The binder covered a surface made mostly of loops and short helical stretches on a fibrinogen C-terminal domain-containing protein from Eumetazoa. Nothing was measured at the bench: all structures and effects described here came from computational prediction.

The target sequence was: MYVFCDMQTDQGGWIVIQKRIDGSVGFHRNWNEYKRGFGDKLSDYWLGLDIIHSLTSQGDYTLRIDMEDFAGSVRYAEYNKFVIGDEKDNFRLTVDQYSGDAGDTLRLHNNAQFSTKDRDNDNSRTHCAKSFKGGWWFNRCLHCNLNGEYFSDLSKAPRRQGEGILWSEWKLWEILKRVEMKIRLKIN

The 64-residue starting minibinder was: MEIVLFLVKDKKKGKRLKKKFQKNEDWDVVLYKPIEMKKELALSIQVLDEDEEEVKKELEKEKN

A model of the two together, with the target as the first chain:
């Protein structure tokens, strides 16, 4: 199995599980695509829920999220506990032990199951993945969505709040320019 | 679902409004800390599409 590694951030050793840098790959994908992974490891991609579950269920992983806005500012969030459940539990998210400067937004999605446009496992009476696009751990519905629709500049930003690549405790509903999700075996 | 955003200058007012709107089990209500160098807090209310206008009307009463 070949994975893309970040050898530069915080002394390296990160397995990159998701990347949004240029909008070259659509993320409004179905359940099986999110299971298997998609995209291009040199551009935008998603590693796959099956692989992420396999890794995080067999080791203690830290999740790091690197984010950049359209002004060139960068921030990050880390979760020293990151695990997703198996498919029988719809890849349920567990995160804990936040650190960073972007704000602890992913905690608001803790214990949510994964949903895609063809698989509604959210905590809403509505289908969040269809409404806001992308595959994510929607609750009712979101406070972040790193798998949201990519927009190349702020002039193209959607009028509707909640669409796009978002991290509410940093930029509210303003779309982000770049994001990466990566995991590493827990140092401590 | 639709997201209604309302800015408040006073943390006590923000907490009161959060409590007021949390009563609806279908809505998700969060009061965010001031973002960047701004003084205002953001109250975010995620509501069903049919409830959006009701919530906006209630918030209009709070703009004074």
């Amino acid at each position: 199995m070949y994975v893309f590694c970040d050898m530069q951030t915080d002394q390296g050793g990160w397995i990159v599980i998701q990347k949004r840098i240029d909008g070259s790959v659509g993320f409004h994908r179905n359940w099986n695509e999110y299971k298997r992974g998609f995209g291009d490891k040199l551009s935008d991609y998603w590693l796959g829920l099956d692989i992420i579950h396999s890794l995080t269920s067999q080791g203690d992983y830290t999740l790091r999220i690197d984010m950049e806005d359209f002004a060139g500012s960068v921030r990050y969030a880390e979760y020293n506990k990151f695990v997703i459940g198996d498919e029988k539990d719809n890849f349920r998210l567990t995160v804990d032990q936040y650190s960073g400067d972007a704000g602890d937004t992913l905690r608001l999605h803790n214990n949510a199951q994964f949903s895609t446009k063809d698989r509604d496992n959210d905590n809403s009476r509505t289908h969040c993945a269809k409404s806001f696009k992308g595959g994510w751990w929607f609750n009712r519905c979101l406070h972040c969505n790193l798998n949201g629709e990519y927009f190349s500049d702020l002039s193209k930003a959607p009028r509707r709040q909640g669409e796009g690549i978002l991290w509410s405790e940093w930029k509210l509903w303003e779309i982000l320019k770049r994001v990466e999700m990566k995991i590493r075996l827990k140092i401590n | 679902m639709e997201i209604v955003l309302f800015l408040v200058k006073d943390k006590k007012k923000g907490k009161r409004l959060k409590k007021k709107f949390q009563k609806n089990e279908d809505w998700d209500v969060v009061l965010y800390k001031p973002i960047e160098m701004k003084k205002e807090l953001a109250l975010s209310i995620q509501v069903l599409d049919e409830d959006e206008e009701e919530v906006k009307k209630e918030l209009e009463k709070e703009k004074n």

One side of the site held the target's Arg125, Phe132, Arg160 and the loop from Arg140 to His143; the other held its segment from Ser168 to Trp173. The binder met them with three strands and the adjoining loops. Each round mutated the best design so far, called the template, and was judged against it.

The first round changed lysine 18 to alanine and tryptophan 27 to tyrosine, and predicted affinity rose sharply. Position 18, in the binder's first helix, had no lasting target contact in either form, and loop position 27 kept its backbone hydrogen bond to the target's Arg140. The differences lay elsewhere: the binder's Pro34 settled against Leu172, while its Ile35 left Leu172 for Ala102 and a backbone hydrogen bond with Glu169. The benefit was probably indirect and could not be assigned to either mutation alone. Both entered the template.

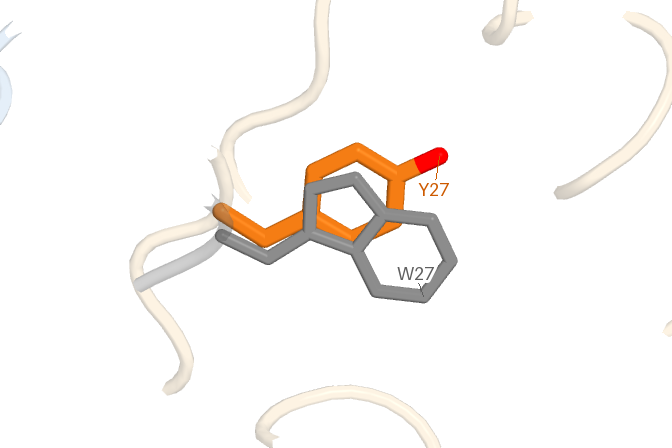
Tryptophan 27 to tyrosine, with the old side chain gray and the new one orange; target residues, blue in the close-ups, are too distant to appear here. In every panel, a dashed line is a polar contact in that particular model; only those that persist from model to model count as bonds in the text.

Mutating glutamate 2 to arginine left the design a stronger predicted binder. This first-strand residue had formed a salt bridge with the target's Arg160, whereas arginine lay against it, like charge beside like charge. Arginines can stack despite their charge, and new hydrogen bonds may have helped, from the binder's Met1 to Ser131, Glu36 to Trp170 and Ser44 to Trp173. Some contacts were lost, including the bond from its Asp28 to His143. Arg2 was carried forward.

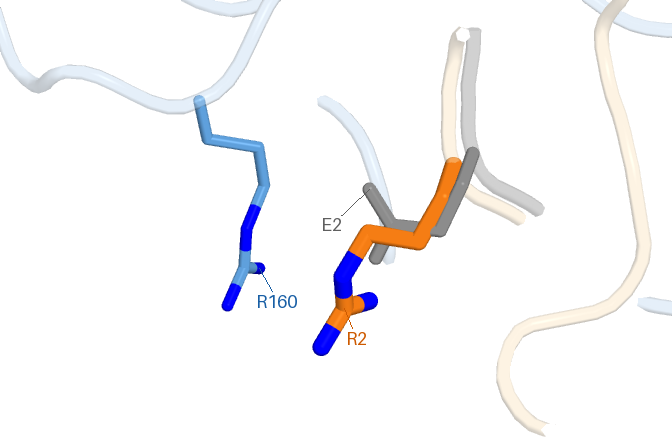
Glutamate 2 to arginine, beside the target's Arg160.

With serine 44 changed to threonine, modelled binding was much worse. Ser44, in the third strand, had touched and hydrogen-bonded to the target's Trp173. The variant could not be placed reliably, so its contacts were unknown. Threonine keeps the hydroxyl but branches next to the backbone, a shape that may have fitted poorly here. Serine stayed.

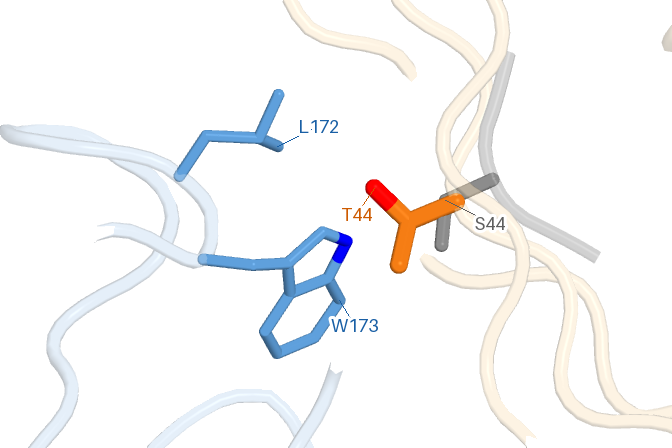
Serine 44 to threonine, laid onto the template's pose near the target's Leu172 and Trp173.

The predicted effect of glutamine 46 to tyrosine was strongly detrimental. From the third strand, the glutamine had hydrogen-bonded to the target's backbone at Cys141 and Leu142. Again no trustworthy arrangement emerged. A rigid ring probably could not reproduce the bonds of a slender, flexible amide, and the mutation was dropped.

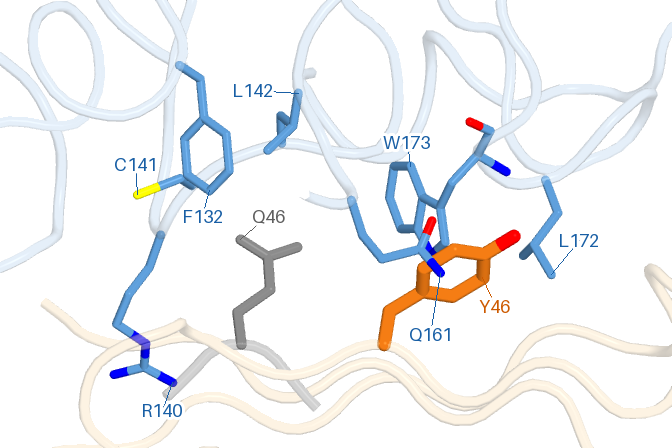
Glutamine 46 to tyrosine, laid onto the template's pose among target residues including Arg140, Cys141 and Leu142.

After aspartate 28 to alanine, computed affinity fell far below the template's. Both side chains rested against the target's Arg140 from the second strand, but alanine removed a negative charge near that arginine. The binder's Tyr32 also lost its contacts with His143 and Trp173, and its Ile35 left Trp170. The carboxylate may have helped to position the wider interface, and it was retained.

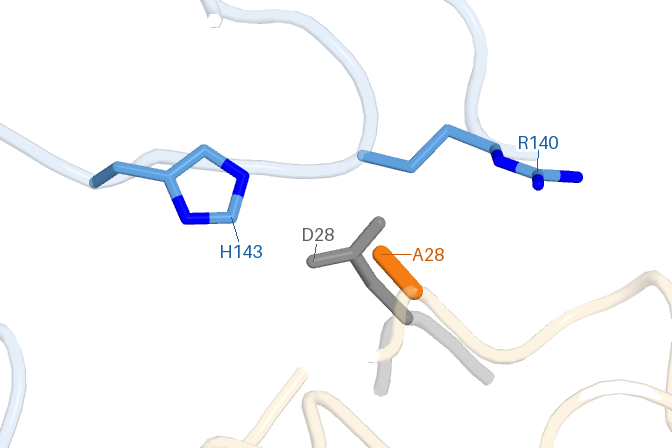
Aspartate 28 to alanine, with the target's Arg140 and His143.

Tyrosine 27 to phenylalanine seemed highly unfavorable to binding in the prediction. The backbone bond to the target's Arg140 survived, while more distant contacts were both gained and lost. These did not explain so large a drop, though the missing hydroxyl may have mattered to the binder's own loop. Tyrosine was kept.

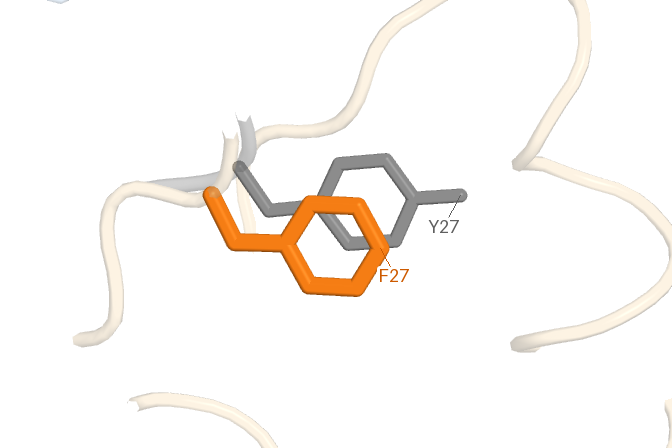
Tyrosine 27 to phenylalanine, with no target residue close enough to draw.

For glutamate 25 to glutamine, predicted affinity stayed about level. This loop residue bonded to the target's Arg140 through its backbone before and after, which probably explains why the side-chain charge mattered little. The template kept glutamate.

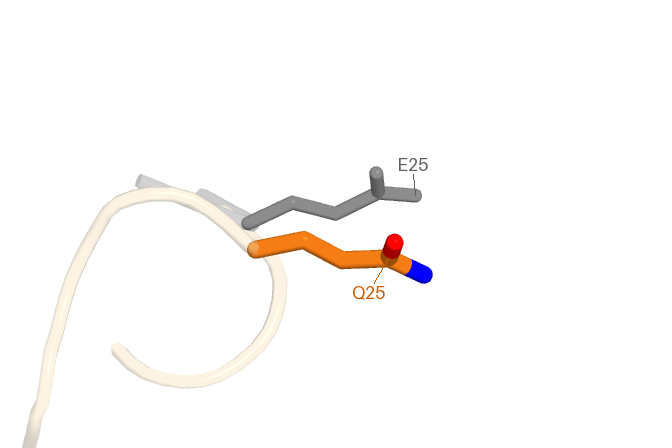
Glutamate 25 to glutamine, with no target residue within drawing range.

Changing arginine 2 to leucine made for a much weaker predicted binder. Leucine still lay against the target's Arg160 and removed the pairing of like charges, but the binder's Ser44 lost its hold on Trp173. Since arginine had also outperformed glutamate, simple charge matching could not account for this position; a long, polar side chain may have supported a better overall seating. Arg2 remained.

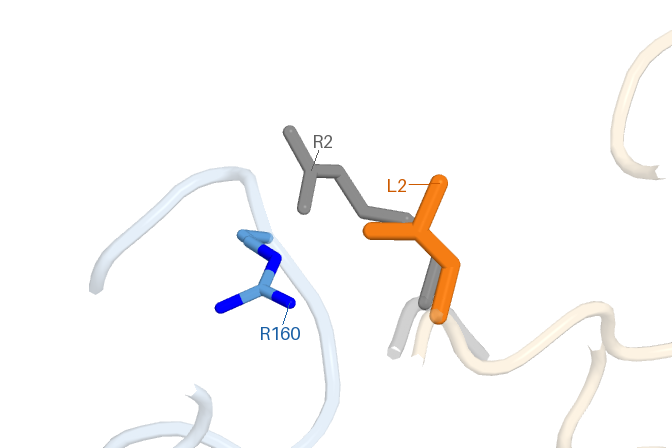
Arginine 2 to leucine, next to the target's Arg160.

Under serine 44 to tryptophan, modelled binding was better. Where serine had reached only the target's Trp173, the indole lay against His143, Leu166, Ser168, Leu172 and Trp173 and hydrogen-bonded to the backbone of Leu142. The binder's Tyr32 gave up its contacts with His143 and Trp173, while its Asp28 regained the bond to His143. Tryptophan apparently filled a largely hydrophobic hollow, suggesting that threonine's problem had been shape rather than size. Trp44 joined the template.

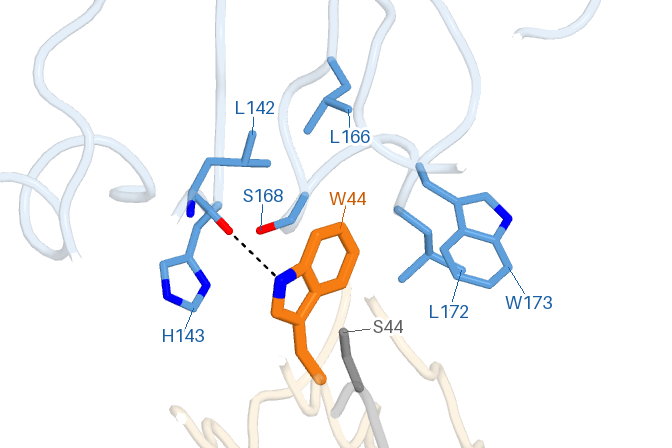
Serine 44 to tryptophan, among the target's Leu142, His143, Leu166, Ser168, Leu172 and Trp173.

The effect of proline 34 to glutamine on predicted binding was severely detrimental. The proline had rested on the target's Leu172 from the loop after the second strand, and without it the binder's position became uncertain. A flexible polar residue plausibly sacrificed both loop rigidity and a nonpolar contact. The mutation was discarded.

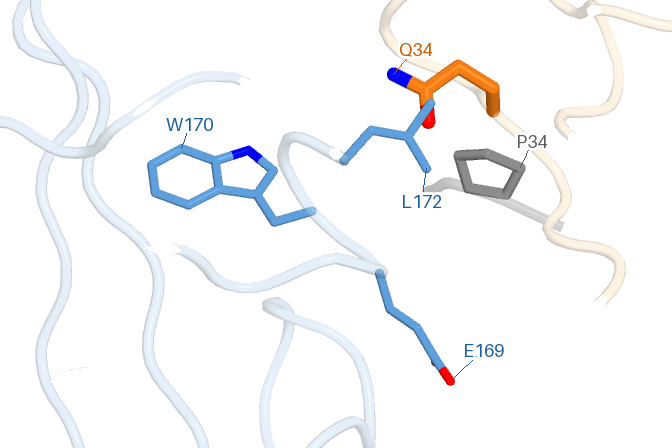
Proline 34 to glutamine, near the target's Glu169, Trp170 and Leu172.

Following glutamate 36 to aspartate, computed affinity was roughly maintained. In the same loop, glutamate had formed salt bridges with the target's Arg75 and Lys171 and had touched and hydrogen-bonded to Trp170. The shorter acid kept the Arg75 bridge and the Trp170 bond. It lost Lys171 and the snug contact with Trp170 but escaped the like charge of Asp69, so the changes may have cancelled. Glutamate stayed in place.

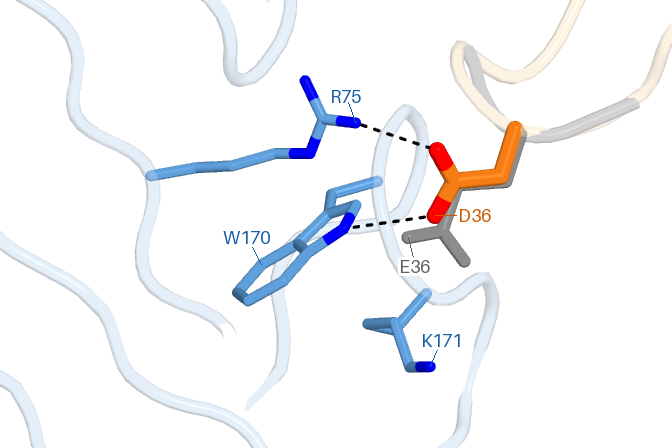
Glutamate 36 to aspartate, with the target's Arg75, Trp170 and Lys171.

Glutamine 46 to serine appeared unfavorable to modelled binding. In this template, glutamine bonded to the target's backbone at Arg140, Cys141 and Leu142 and lay along Arg140 and Cys141. Serine kept only the bond to Arg140. It was probably too short where tyrosine had been too bulky, and glutamine was retained.

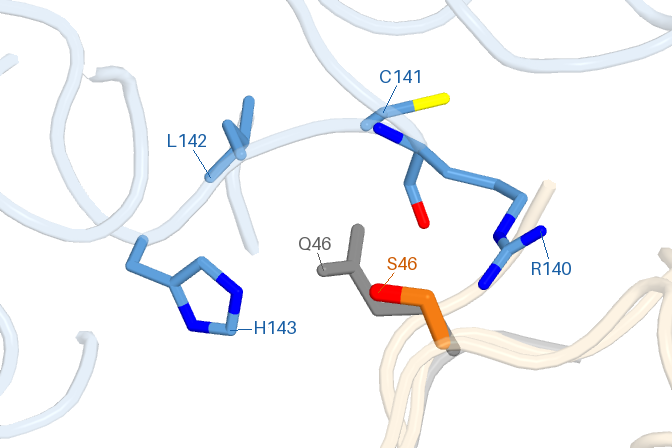
Glutamine 46 to serine, beside the target's loop from Arg140 to His143.

With proline 34 to alanine, predicted affinity went down. Alanine still touched the target's Leu172 and added Glu169, but the binder's neighboring Ile35 changed contacts and its Glu36 lost the hydrogen bond to Trp170. Together with the glutamine result, this suggested that proline held the loop in a useful shape, which a small nonpolar residue only partly preserved. Proline stayed.

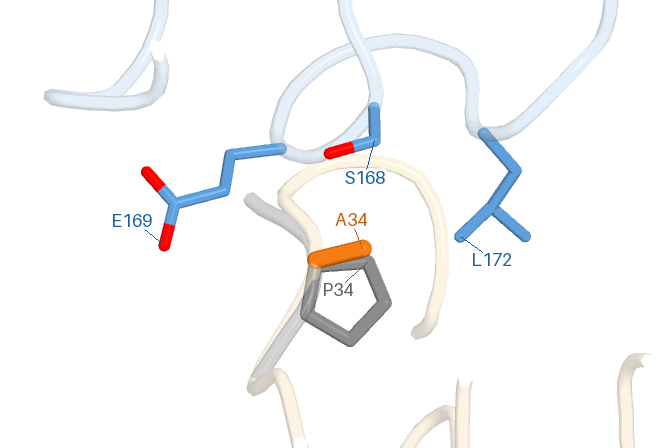
Proline 34 to alanine, with the target's Ser168, Glu169 and Leu172.

Isoleucine 3 to leucine left a binder expected to be weaker. Both first-strand side chains met the target's Phe132 and Trp173, and leucine also reached Gln161, but the binder's Met1 lost its backbone bond to Arg160. Isoleucine favors strand conformations and may have held this end of the chain better. It was kept.

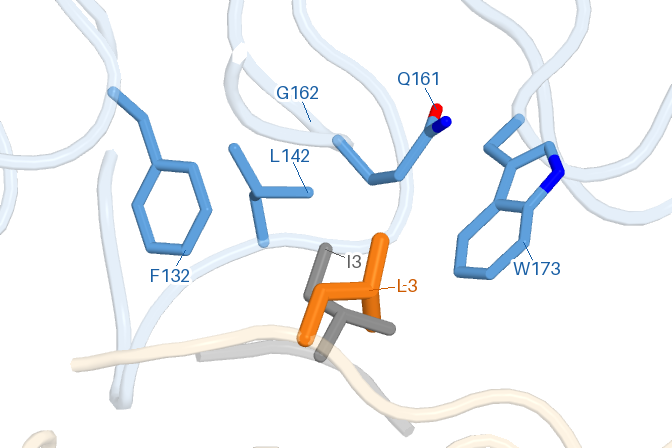
Isoleucine 3 to leucine, among target residues including Phe132, Gln161 and Trp173.

Under methionine 37 to tyrosine, computed binding was far worse. The loop methionine had only grazed the target's Leu172, whereas tyrosine lay against Lys171, Leu172 and Glu174 and hydrogen-bonded to Glu174. Meanwhile the binder's Tyr27 lost its backbone bond to Arg140, Pro34 left Leu172, and Tyr32 rearranged. The ring seems to have won local contacts by shifting the binder, and it was not adopted.

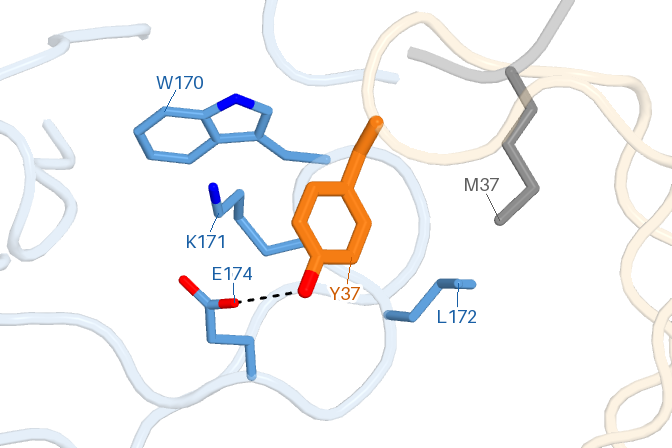
Methionine 37 to tyrosine, with the old binder laid onto the new pose beside the target's Trp170, Lys171, Leu172 and Glu174.

The next round combined leucine 5 to valine with glutamate 36 to aspartate, and the predicted effect was detrimental. Leu5, in the first strand, had touched the target's Leu172 and Trp173; valine reached only Trp173, which in turn lost the binder's Ile3 and Trp44. Asp36 behaved as before, keeping Arg75 and Trp170 but losing Lys171. Because aspartate alone had been about neutral, the shorter valine was the likelier cause. Neither mutation was kept.

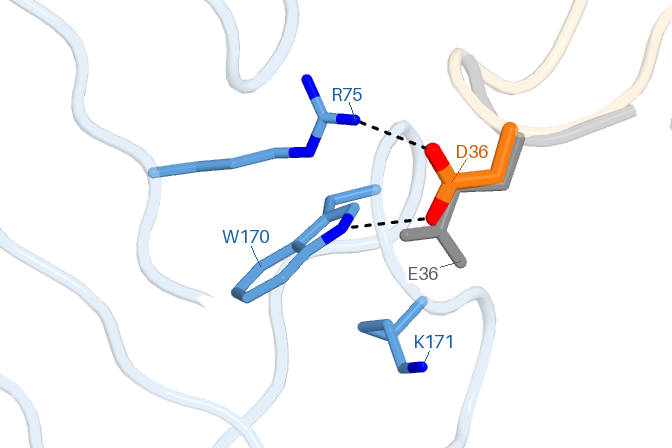
Glutamate 36 to aspartate, with the target's Arg75, Trp170 and Lys171.

The best design overall carried glutamate 2 to arginine, lysine 18 to alanine, tryptophan 27 to tyrosine and serine 44 to tryptophan. Its interface was modelled with confidence, and its predicted binding was far better than the starting design's.

Its sequence was: MRIVLFLVKDKKKGKRLAKKFQKNEDYDVVLYKPIEMKKELALWIQVLDEDEEEVKKELEKEKN

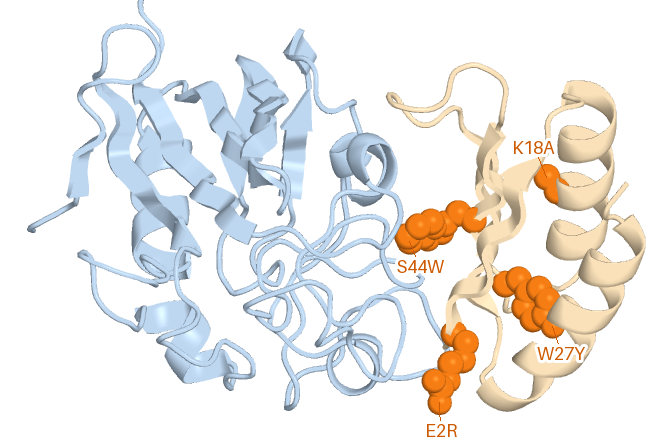
The final complex, with the target pale blue, the binder pale orange and the side chains that differ from the start as orange spheres.

The predictions favored a hydrophobic core around the target's Leu172 and Trp173, built from the binder's tryptophan at 44, isoleucine at 3, leucine at 5 and proline at 34. Along the target's loop from Arg140 to His143, they favored glutamine at binder position 46 to bond with the backbone and aspartate at 28. Arginine at 2 and tyrosine at 27 were preferred for reasons the contacts did not settle. Either acid served at 36, facing the target's Arg75, and position 25 tolerated the loss of its charge. The changes to avoid, by these predictions, were threonine at 44, a bulky or short residue at 46, a large ring at 37, and replacing the proline at 34. Even conservative swaps at 3, 27 and probably 5 were costly, and added local contacts did not compensate when the rest of the interface was disturbed.